# A Minibinder Against an Anti-Anti-Sigma Factor: Worked Substitutions

The target is an anti-anti-sigma factor from an unclassified Leptospira; the sequence shown may be one domain of it.

Target sequence: MLVEFIQENDHLLISIMDDIMMDNSREFYIEFERIFVDERVSVKTLSLNFGEVRFMDSSGIGAIIKCTNKVKEEGINIIVFNLNKTLYSVFRLSGLQNILETLELDTFRERFPEFKPYLSKYND

Starting binder sequence: SDFLFSTFERIKEEVMRSAKNSAEAVRMFAEKVRAVEELSEAEKKWAIDLFKEIIKYFGGELDANN

Predicted starting complex, target first:
């Protein structure tokens, strides 16, 4: 599984569990879309946790753009967080920070304390 | 690396300011990146591939102006 998810209230947290590259970007897109097929997903905010992602190629960036564009079309706010230094730079270069809110892990945890139990692996 | 990313950003700005359409933007970006001797062939390929992907999703504004 490339994604795991948990919902608290109207806020969906999707954790990306591996790098997104040419060889798995289609699988990532399909798994991401399946989360929103089920009518039980009634969401105002989507947060994407990149804590397990070390790098992405151009196919990975394309998959993220495609997925987030569809979510934005439904009026859902999107937050990205837990990017490493390299990924943060790639997001900036790609222009994604102009359309997606980007937070540091600590800022995310302060703003949304309801997700702290699911983010404890990053507490070192 | 800081040099790769700053070079990418500089060239992207130049290209997006002057290109008439997406096809021209990709050609210009590739030409300018290939001219940077300090980048390895792997770095050049990475930059060009990423720019192509960016233009695929965000190049519509350039095309609409032409």
């Amino acid at each position: 599984m490339l994604v795991e998810f948990i919902q608290e209230n109207d806020h969906l947290l999707i954790s990306i569990m591996d790098d997104i590259m040419m060889d798995n970007s289609r699988e990532f897109y399909i798994e991401f879309e399946r989360i929103f097929v089920d009518e039980r997903v009634s969401v105002k905010t989507l947060s994407l946790n990149f804590g397990e992602v070390r790098f992405m190629d151009s196919s990975g960036i394309g998959a993220i753009i495609k997925c987030t564009n569809k979510v934005k079309e439904e009026g859902i706010n999107i937050i990205v967080f837990n990017l490493n230094k390299t990924l943060y730079s790639v997001f900036r270069l790609s222009g994604l920070q102009n359309i997606l809110e980007t937070l540091e892990l600590d800022t995310f945890r302060e703003r949304f304390p309801e997700f702290k139990p699911y983010l404890s692996k990053y507490n070192d | 690396s800081d040099f790769l990313f700053s070079t990418f950003e500089r060239i992207k700005e130049e290209v997006m300011r002057s290109a008439k359409n997406s096809a021209e933007a990709v050609r210009m970006f590739a030409e300018k990146v290939r001219a940077v001797e300090e980048l390895s062939e792997a770095e050049k390929k990475w930059a060009i591939d990423l720019f192509k992907e960016i233009i695929k999703y965000f190049g519509g504004e350039l095309d609409a102006n032409n």

Structures and outcomes alike are computed, by judging model-generated interfaces, and none is measured.

Trial 1. The first mutant carries two substitutions in the binder's third helix, Leu50 to Lys and Tyr57 to Arg. It underperforms the template, here the starting design, by a wide margin in silico. In the template, Leu50 rests against the target's Ile61, while Tyr57 covers Gly62 and Ile65. The mutant's modelled interface is too uncertain to assign contacts to either new side chain. A likely reason is that two positive charges are poorly suited to a surface lined with isoleucine, though the pair cannot show which substitution costs more. The starting design remains the template.

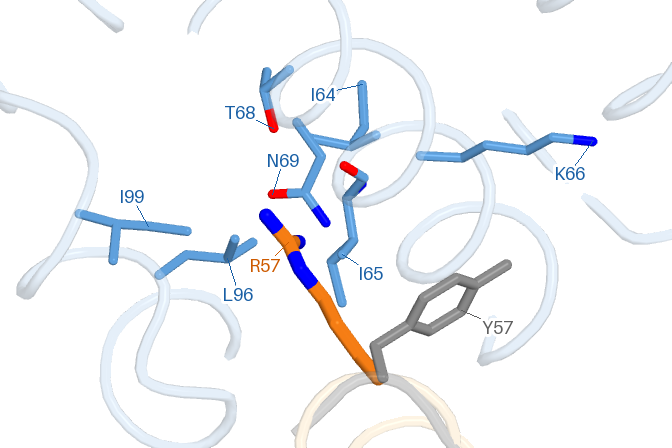
Close-up of Tyr57 to Arg, with the mutant laid onto the earlier design's pose: the old side chain is gray, the new one orange, and the target residues, among them Ile65, Lys66 and Asn69, are blue. In every panel, a dashed line is a polar contact in that particular model; the description keeps to bonds found in a majority of the models.

Trial 2. Asp49 to Gly is a single substitution in helix 3 of the binder. The mutant is expected to be a weaker binder than the template. Asp49 sits at the rim of the interface, making only slight contact with the target's Ser58, and Gly49 does the same. The contacts therefore do not explain the loss. The template is unchanged.

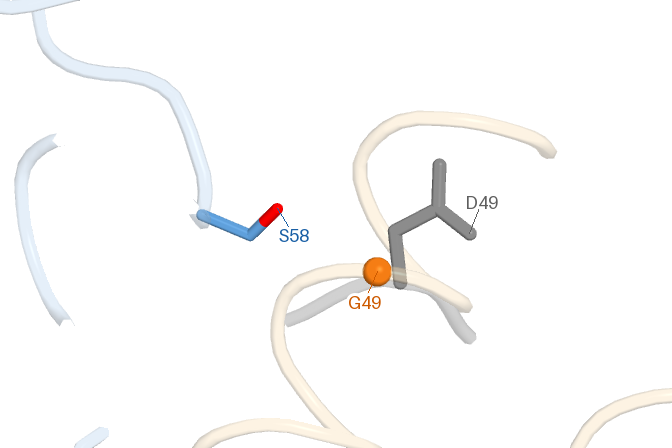
Close-up of Asp49 to Gly, with the target's Ser58.

Trial 3. Here Lys12, in the binder's first helix, is replaced: Lys12 to Leu. In silico the mutant falls far below the template. Lys12 only grazes the target's Leu93, and once leucine takes its place the model no longer gives a dependable interface from which to read contacts. On polarity alone, leucine might seem a good neighbor for Leu93, so the contacts leave this large loss unexplained. Lys12 stays in the template.

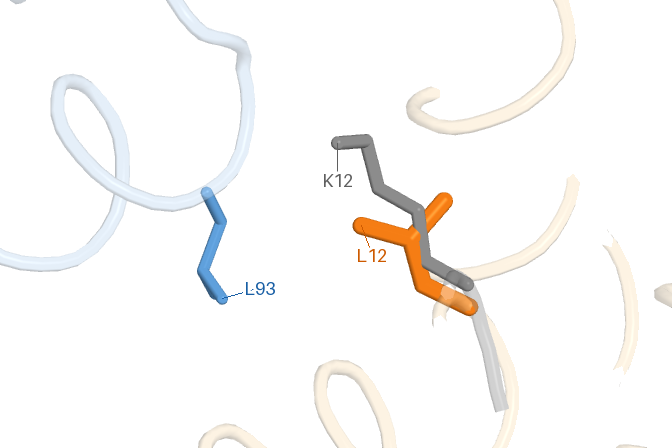
Close-up of Lys12 to Leu, with the target's Leu93.

Trial 4. The substitution is Glu53 to Val, in helix 3 of the binder. This mutant outperforms the template in silico and becomes the new template. Glu53 lies against the target's Ser58 and Gly62; Val53 keeps Ser58 but gives up Gly62. Elsewhere, the binder's Phe5 gains contact with the target's Thr86 and Val90. Glu53 has no charged partner among its contacts, so a plausible reading is that a small nonpolar side chain suits this spot better than an unpaired negative charge.

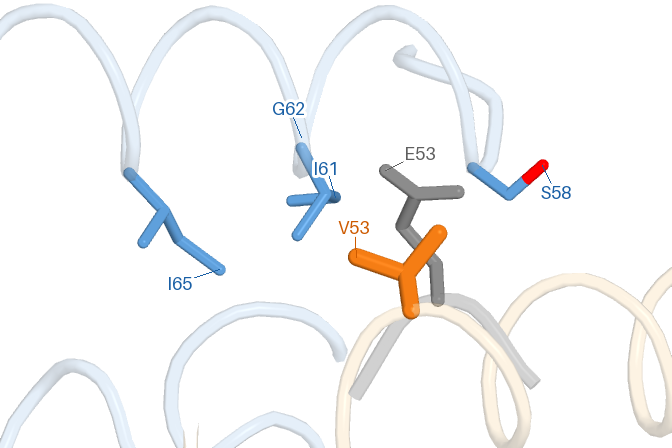
Close-up of Glu53 to Val, with the target's Ser58, Ile61, Gly62 and Ile65.

Trial 5. Two aromatic residues are replaced together, Phe8 to Ile in helix 1 and Tyr57 to Val in helix 3. The double mutant is predicted to be a much weaker binder than the template. Yet both positions hold their places: Ile8 still meets the target's Leu93, as Phe8 does, and Val57 still meets Ile65, as Tyr57 does. Trp46 of the binder even gains contact with the target's Asp57. The loss may reflect the smaller nonpolar surface left when two rings are removed, but the two effects cannot be separated. Neither substitution is carried forward.

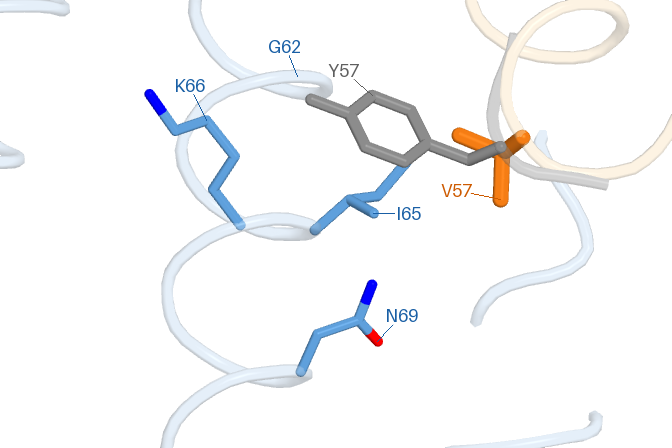
Close-up of Tyr57 to Val, with the target's Gly62, Ile65, Lys66 and Asn69.

Trial 6. Tyr57 is now changed alone, to Phe. Mutant and template come out about level in silico. Phe57 keeps the contact with the target's Ile65 and adds Gly62 and Lys66, while at the other end of the interface the binder's Phe5 loses Thr86 and its Glu9 loses Leu93. Because this substitution keeps the ring and removes only the hydroxyl, the result suggests that the hydroxyl contributes little here. The template keeps Tyr57.

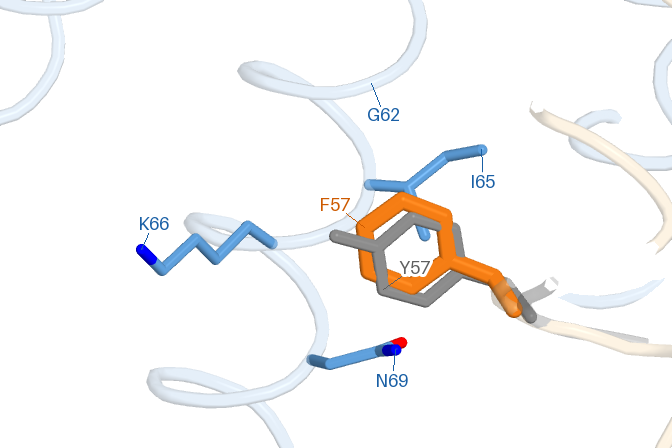
Close-up of Tyr57 to Phe, with the target's Gly62, Ile65, Lys66 and Asn69.

Trial 7. Leu50 to Gln is tested by itself in helix 3. It underperforms the template heavily in silico. Leu50 contacts the target's Ile61; Gln50 loses that contact and instead forms a hydrogen bond with the target's Ser94. Phe5 of the binder also loses Thr86. The new hydrogen bond evidently does not make up for what is lost, probably because a polar side chain is a poor substitute for leucine beside an isoleucine. Leu50 is retained.

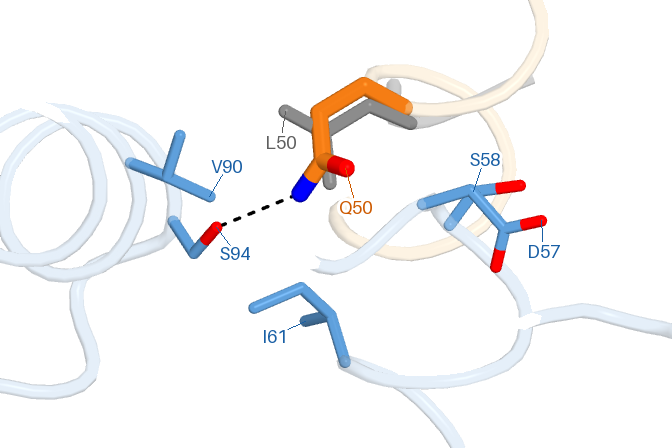
Close-up of Leu50 to Gln, with the target's Asp57, Ser58, Ile61, Val90 and Ser94.

Trial 8. This mutant combines Asp49 to Asn with Phe58 to Tyr, both in helix 3. It is expected to be a weaker binder than the template. Asn49 keeps the same marginal contact with the target's Ser58 that Asp49 has. Phe58 touches both Ile65 and Ile99 of the target, whereas Tyr58 reaches only Ile65; the binder's Phe5 again loses Thr86. An added hydroxyl may be unwelcome between two isoleucines, but with two substitutions present the blame cannot be assigned. The template stands.

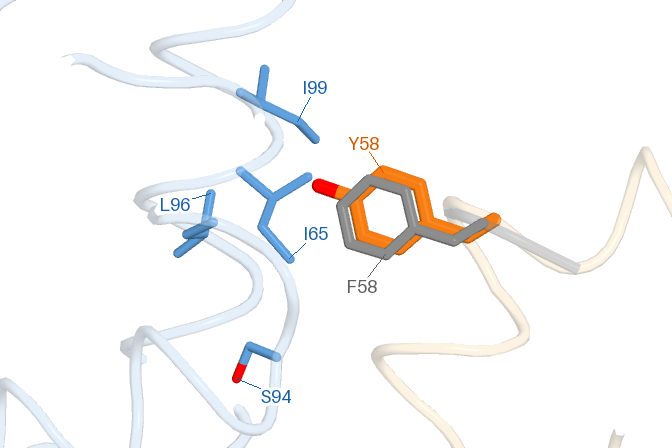
Close-up of Phe58 to Tyr, with the target's Ile65, Ser94, Leu96 and Ile99.

Trial 9. Phe5 to Ile, in helix 1, is paired with Tyr57 to Ala, in helix 3. The pair underperforms the template in silico. Phe5 spans four target residues, Thr86, Ser89, Val90 and Leu93, of which Ile5 keeps only Ser89 and Leu93. Ala57 still touches Ile65, and the binder's Phe58 gains Ser94. Both substitutions trade an aromatic ring for a smaller side chain, which may explain the loss, though not how it divides between them. Both originals stay.

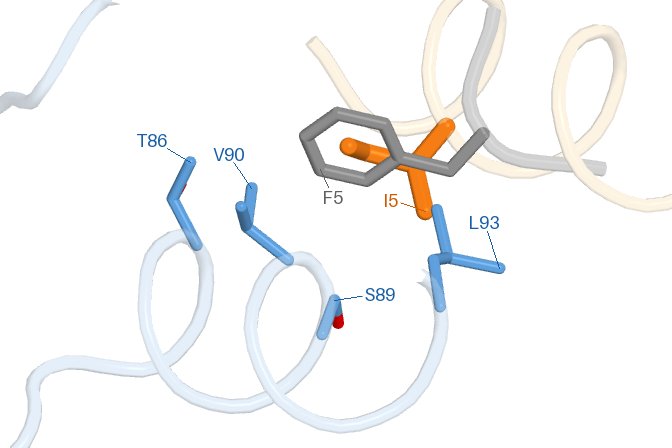
Close-up of Phe5 to Ile, with the target's Thr86, Ser89, Val90 and Leu93.

Trial 10. Phe5 to Ile appears again, this time with Ile54 to Leu in helix 3. Once more the mutant is predicted to bind less well than the template. Ile5 shows the same narrowing as before, losing the target's Thr86 and Val90, while Leu54 keeps the contact with Ser94 that Ile54 makes. The shrinking contact at position 5 is the visible change and may be the cause, but the exchange at position 54 cannot be cleared. The template does not change.

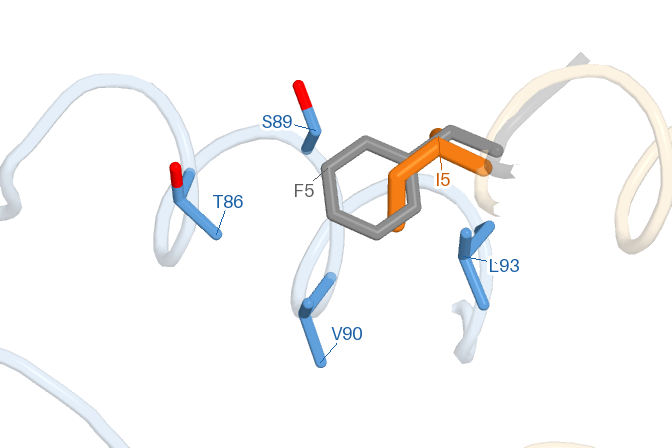
Close-up of Phe5 to Ile, with the target's Thr86, Ser89, Val90 and Leu93.

Trial 11. Ser1 to Leu, in the loop that begins the binder, is joined by Asp49 to Gly in helix 3. The double mutant outperforms the template in silico, and both substitutions are carried into the new template. Ser1 has no lasting contact with the target, whereas Leu1 reaches Thr86. Gly49 retains only the slight touch on Ser58. Trp46 of the binder gains contact with Asp57 and a hydrogen bond to the backbone of Met56. Added nonpolar contact from Leu1 may help, but Ser1 to Leu is never seen alone, and Asp49 to Gly alone is predicted to weaken the starting design.

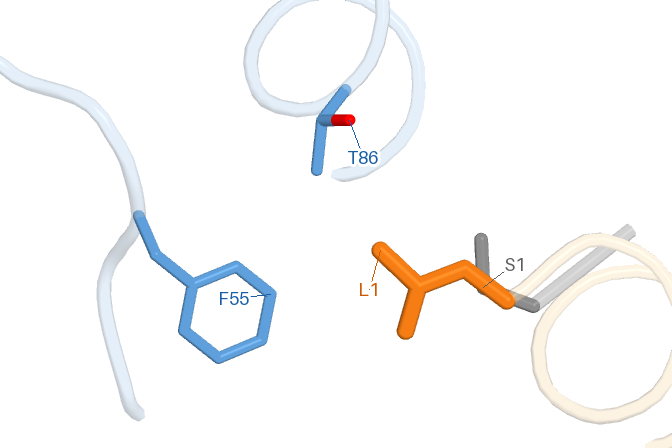
Close-up of Ser1 to Leu, with the target's Phe55 and Thr86.

Trial 12. Glu13 to Asn changes a helix 1 residue of the binder. The mutant matches the template closely in silico. Neither Glu13 nor Asn13 makes a lasting contact with the target, so losing this negative charge would be expected to matter little. Glu13 remains.

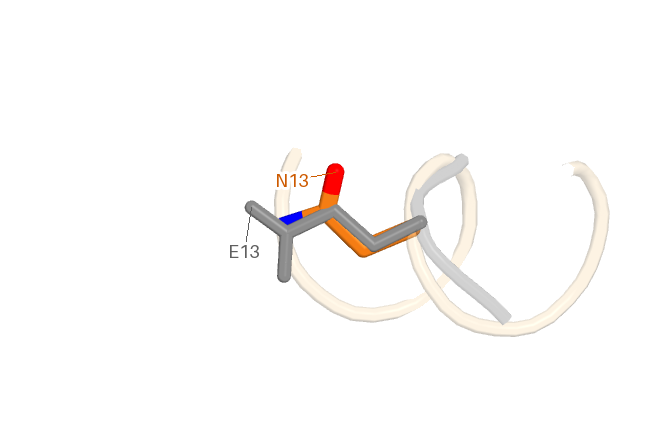
Close-up of Glu13 to Asn, with no target residue close enough to be drawn.

Trial 13. Ala30 to Glu, in helix 2, is combined with Lys45 to Arg, in helix 3. The outcome is practically the same as the template's in silico. Both positions lie away from the target before and after substitution, which fits the lack of effect. The template is kept.

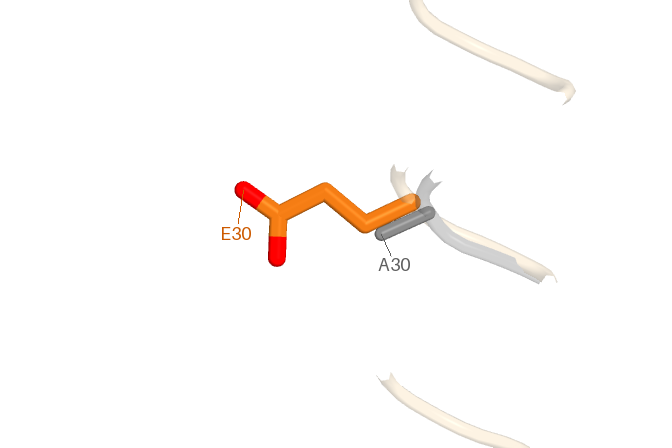
Close-up of Ala30 to Glu, with no target residue close enough to be drawn.

Trial 14. Ala23 to Lys places a positive charge on the binder's helix 2. Predicted binding is essentially unchanged. Neither side chain has a steady partner on the target, so the new charge has nothing there to attract or repel at close range. Ala23 stays.

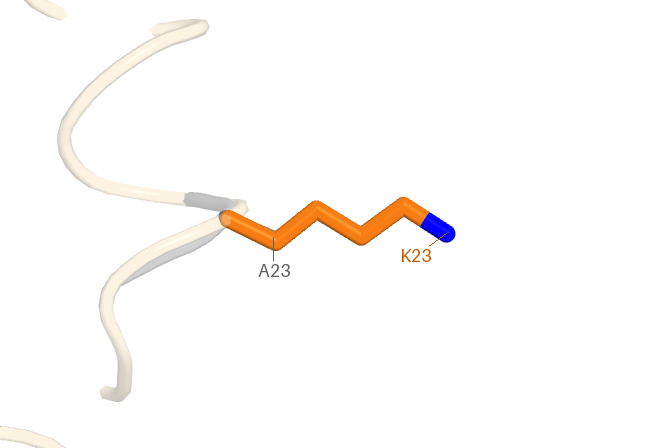
Close-up of Ala23 to Lys, with no target residue close enough to be drawn.

Trial 15. Glu13 to Asn returns, now alongside Lys45 to Arg. This mutant, too, is expected to bind about as well as the template. Both residues remain clear of the target, and the second substitution preserves the positive charge. Neither is adopted.

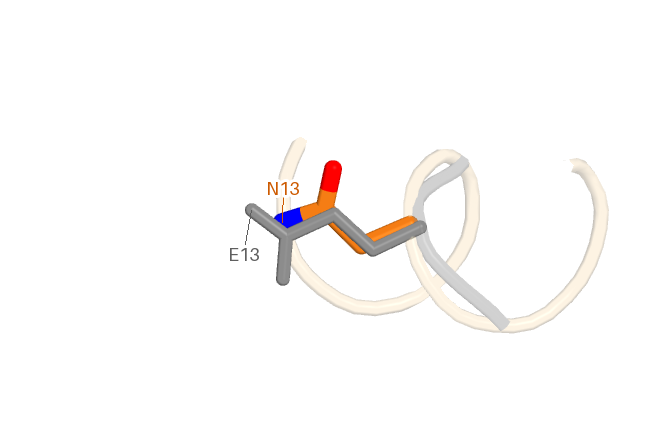
Close-up of Glu13 to Asn, with no target residue close enough to be drawn.

Trial 16. Attention returns to helix 3 with Tyr57 to Glu, made alone. The mutant underperforms the template in silico. Glu57 still contacts the target's Ile65, as Tyr57 does, so the contact survives but its character changes: a negative charge now sits where an aromatic ring did. That is a poor match for isoleucine and probably accounts for the loss. Tyr57 is retained.

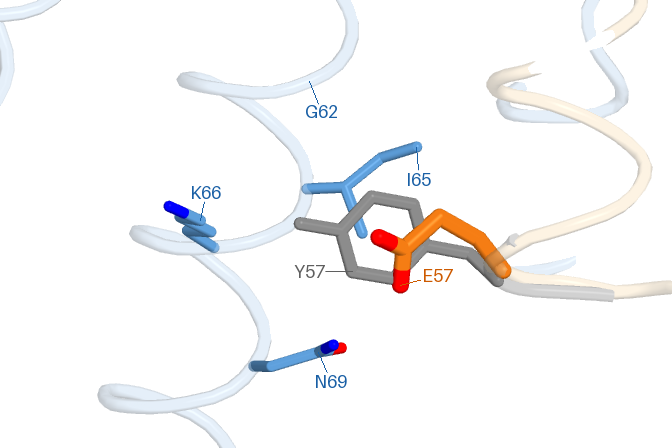
Close-up of Tyr57 to Glu, with the target's Gly62, Ile65, Lys66 and Asn69.

Trial 17. Glu13 to Asn is paired with Glu24 to Asp in helix 2. No meaningful difference from the template is predicted. Neither position meets the target in either form, and the change at 24 merely shortens an acidic side chain. The template is unaltered.

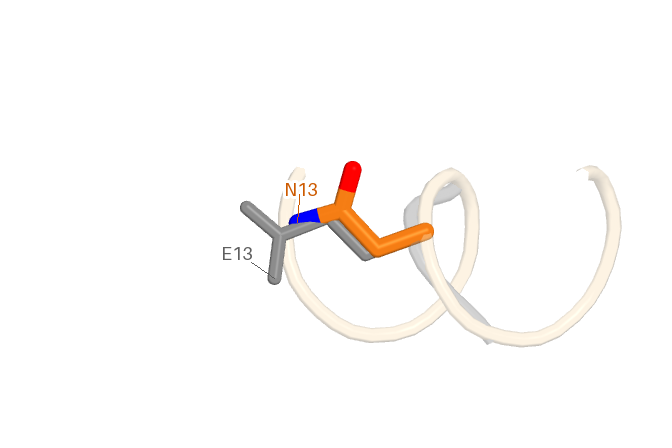
Close-up of Glu13 to Asn, with no target residue close enough to be drawn.

Trial 18. Ala30 to Glu is made on its own in helix 2. It performs on a par with the template in silico. Glu30, like Ala30, has no steady contact with the target, so a charge here appears to be tolerated. Ala30 stays.

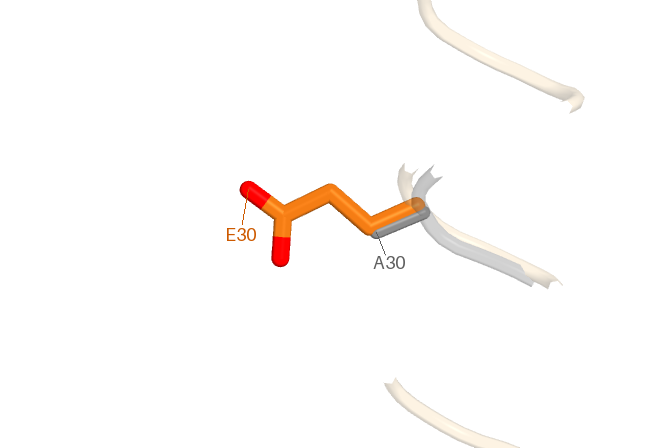
Close-up of Ala30 to Glu, with no target residue close enough to be drawn.

The best design overall is therefore the mutant from trial 11, which carries Ser1 to Leu, Asp49 to Gly and Glu53 to Val. It is predicted to be a far stronger binder than the starting design.

Final binder sequence: LDFLFSTFERIKEEVMRSAKNSAEAVRMFAEKVRAVEELSEAEKKWAIGLFKVIIKYFGGELDANN

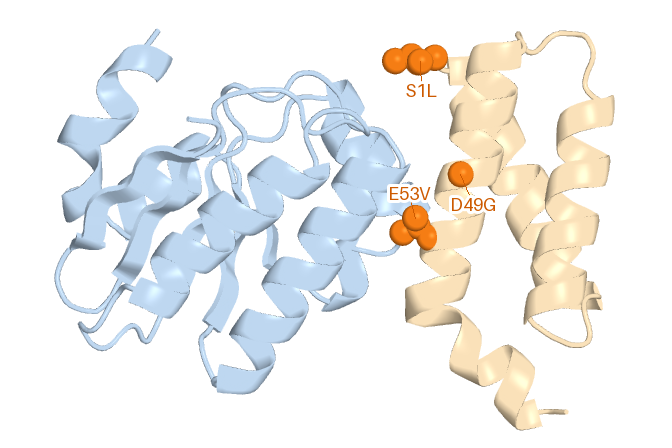
The whole final complex, with the target pale blue, the binder pale orange, and the side chains that differ from the start shown as orange spheres.

What does this target want from a binder? The predictions favor a largely nonpolar face built from helices 1 and 3. Leucine at 50, against the target's Ile61, has the clearest support: glutamine alone is costly, and lysine fails in company. Position 57, beside Ile65, favors an aromatic ring; tyrosine and phenylalanine are equivalent, while glutamate is worse. At 53, near Ser58, valine is preferred to glutamate.

Other preferences are less certain. Phenylalanine at 5 spans Thr86, Ser89, Val90 and Leu93, and both mutants with isoleucine there do worse, each with a second substitution. Phenylalanine at 8 and 58 also looks worth keeping, on evidence from pairs alone. Leucine at 1 may help by reaching Thr86, but its benefit is not separated from that of glycine at 49. Glu9, which forms a salt bridge with Arg92, and Trp46, which meets Phe55, Met56, Asp57 and Val90, are never varied, so their importance is inferred from contacts only.

The predictions advise against charged or polar side chains facing Ile61 and Ile65, and against replacing Lys12 with leucine, even though the reason is unclear. Positions 13, 23 and 30, away from the target, tolerate the changes tried, and so are places to adjust other properties rather than to seek stronger predicted binding.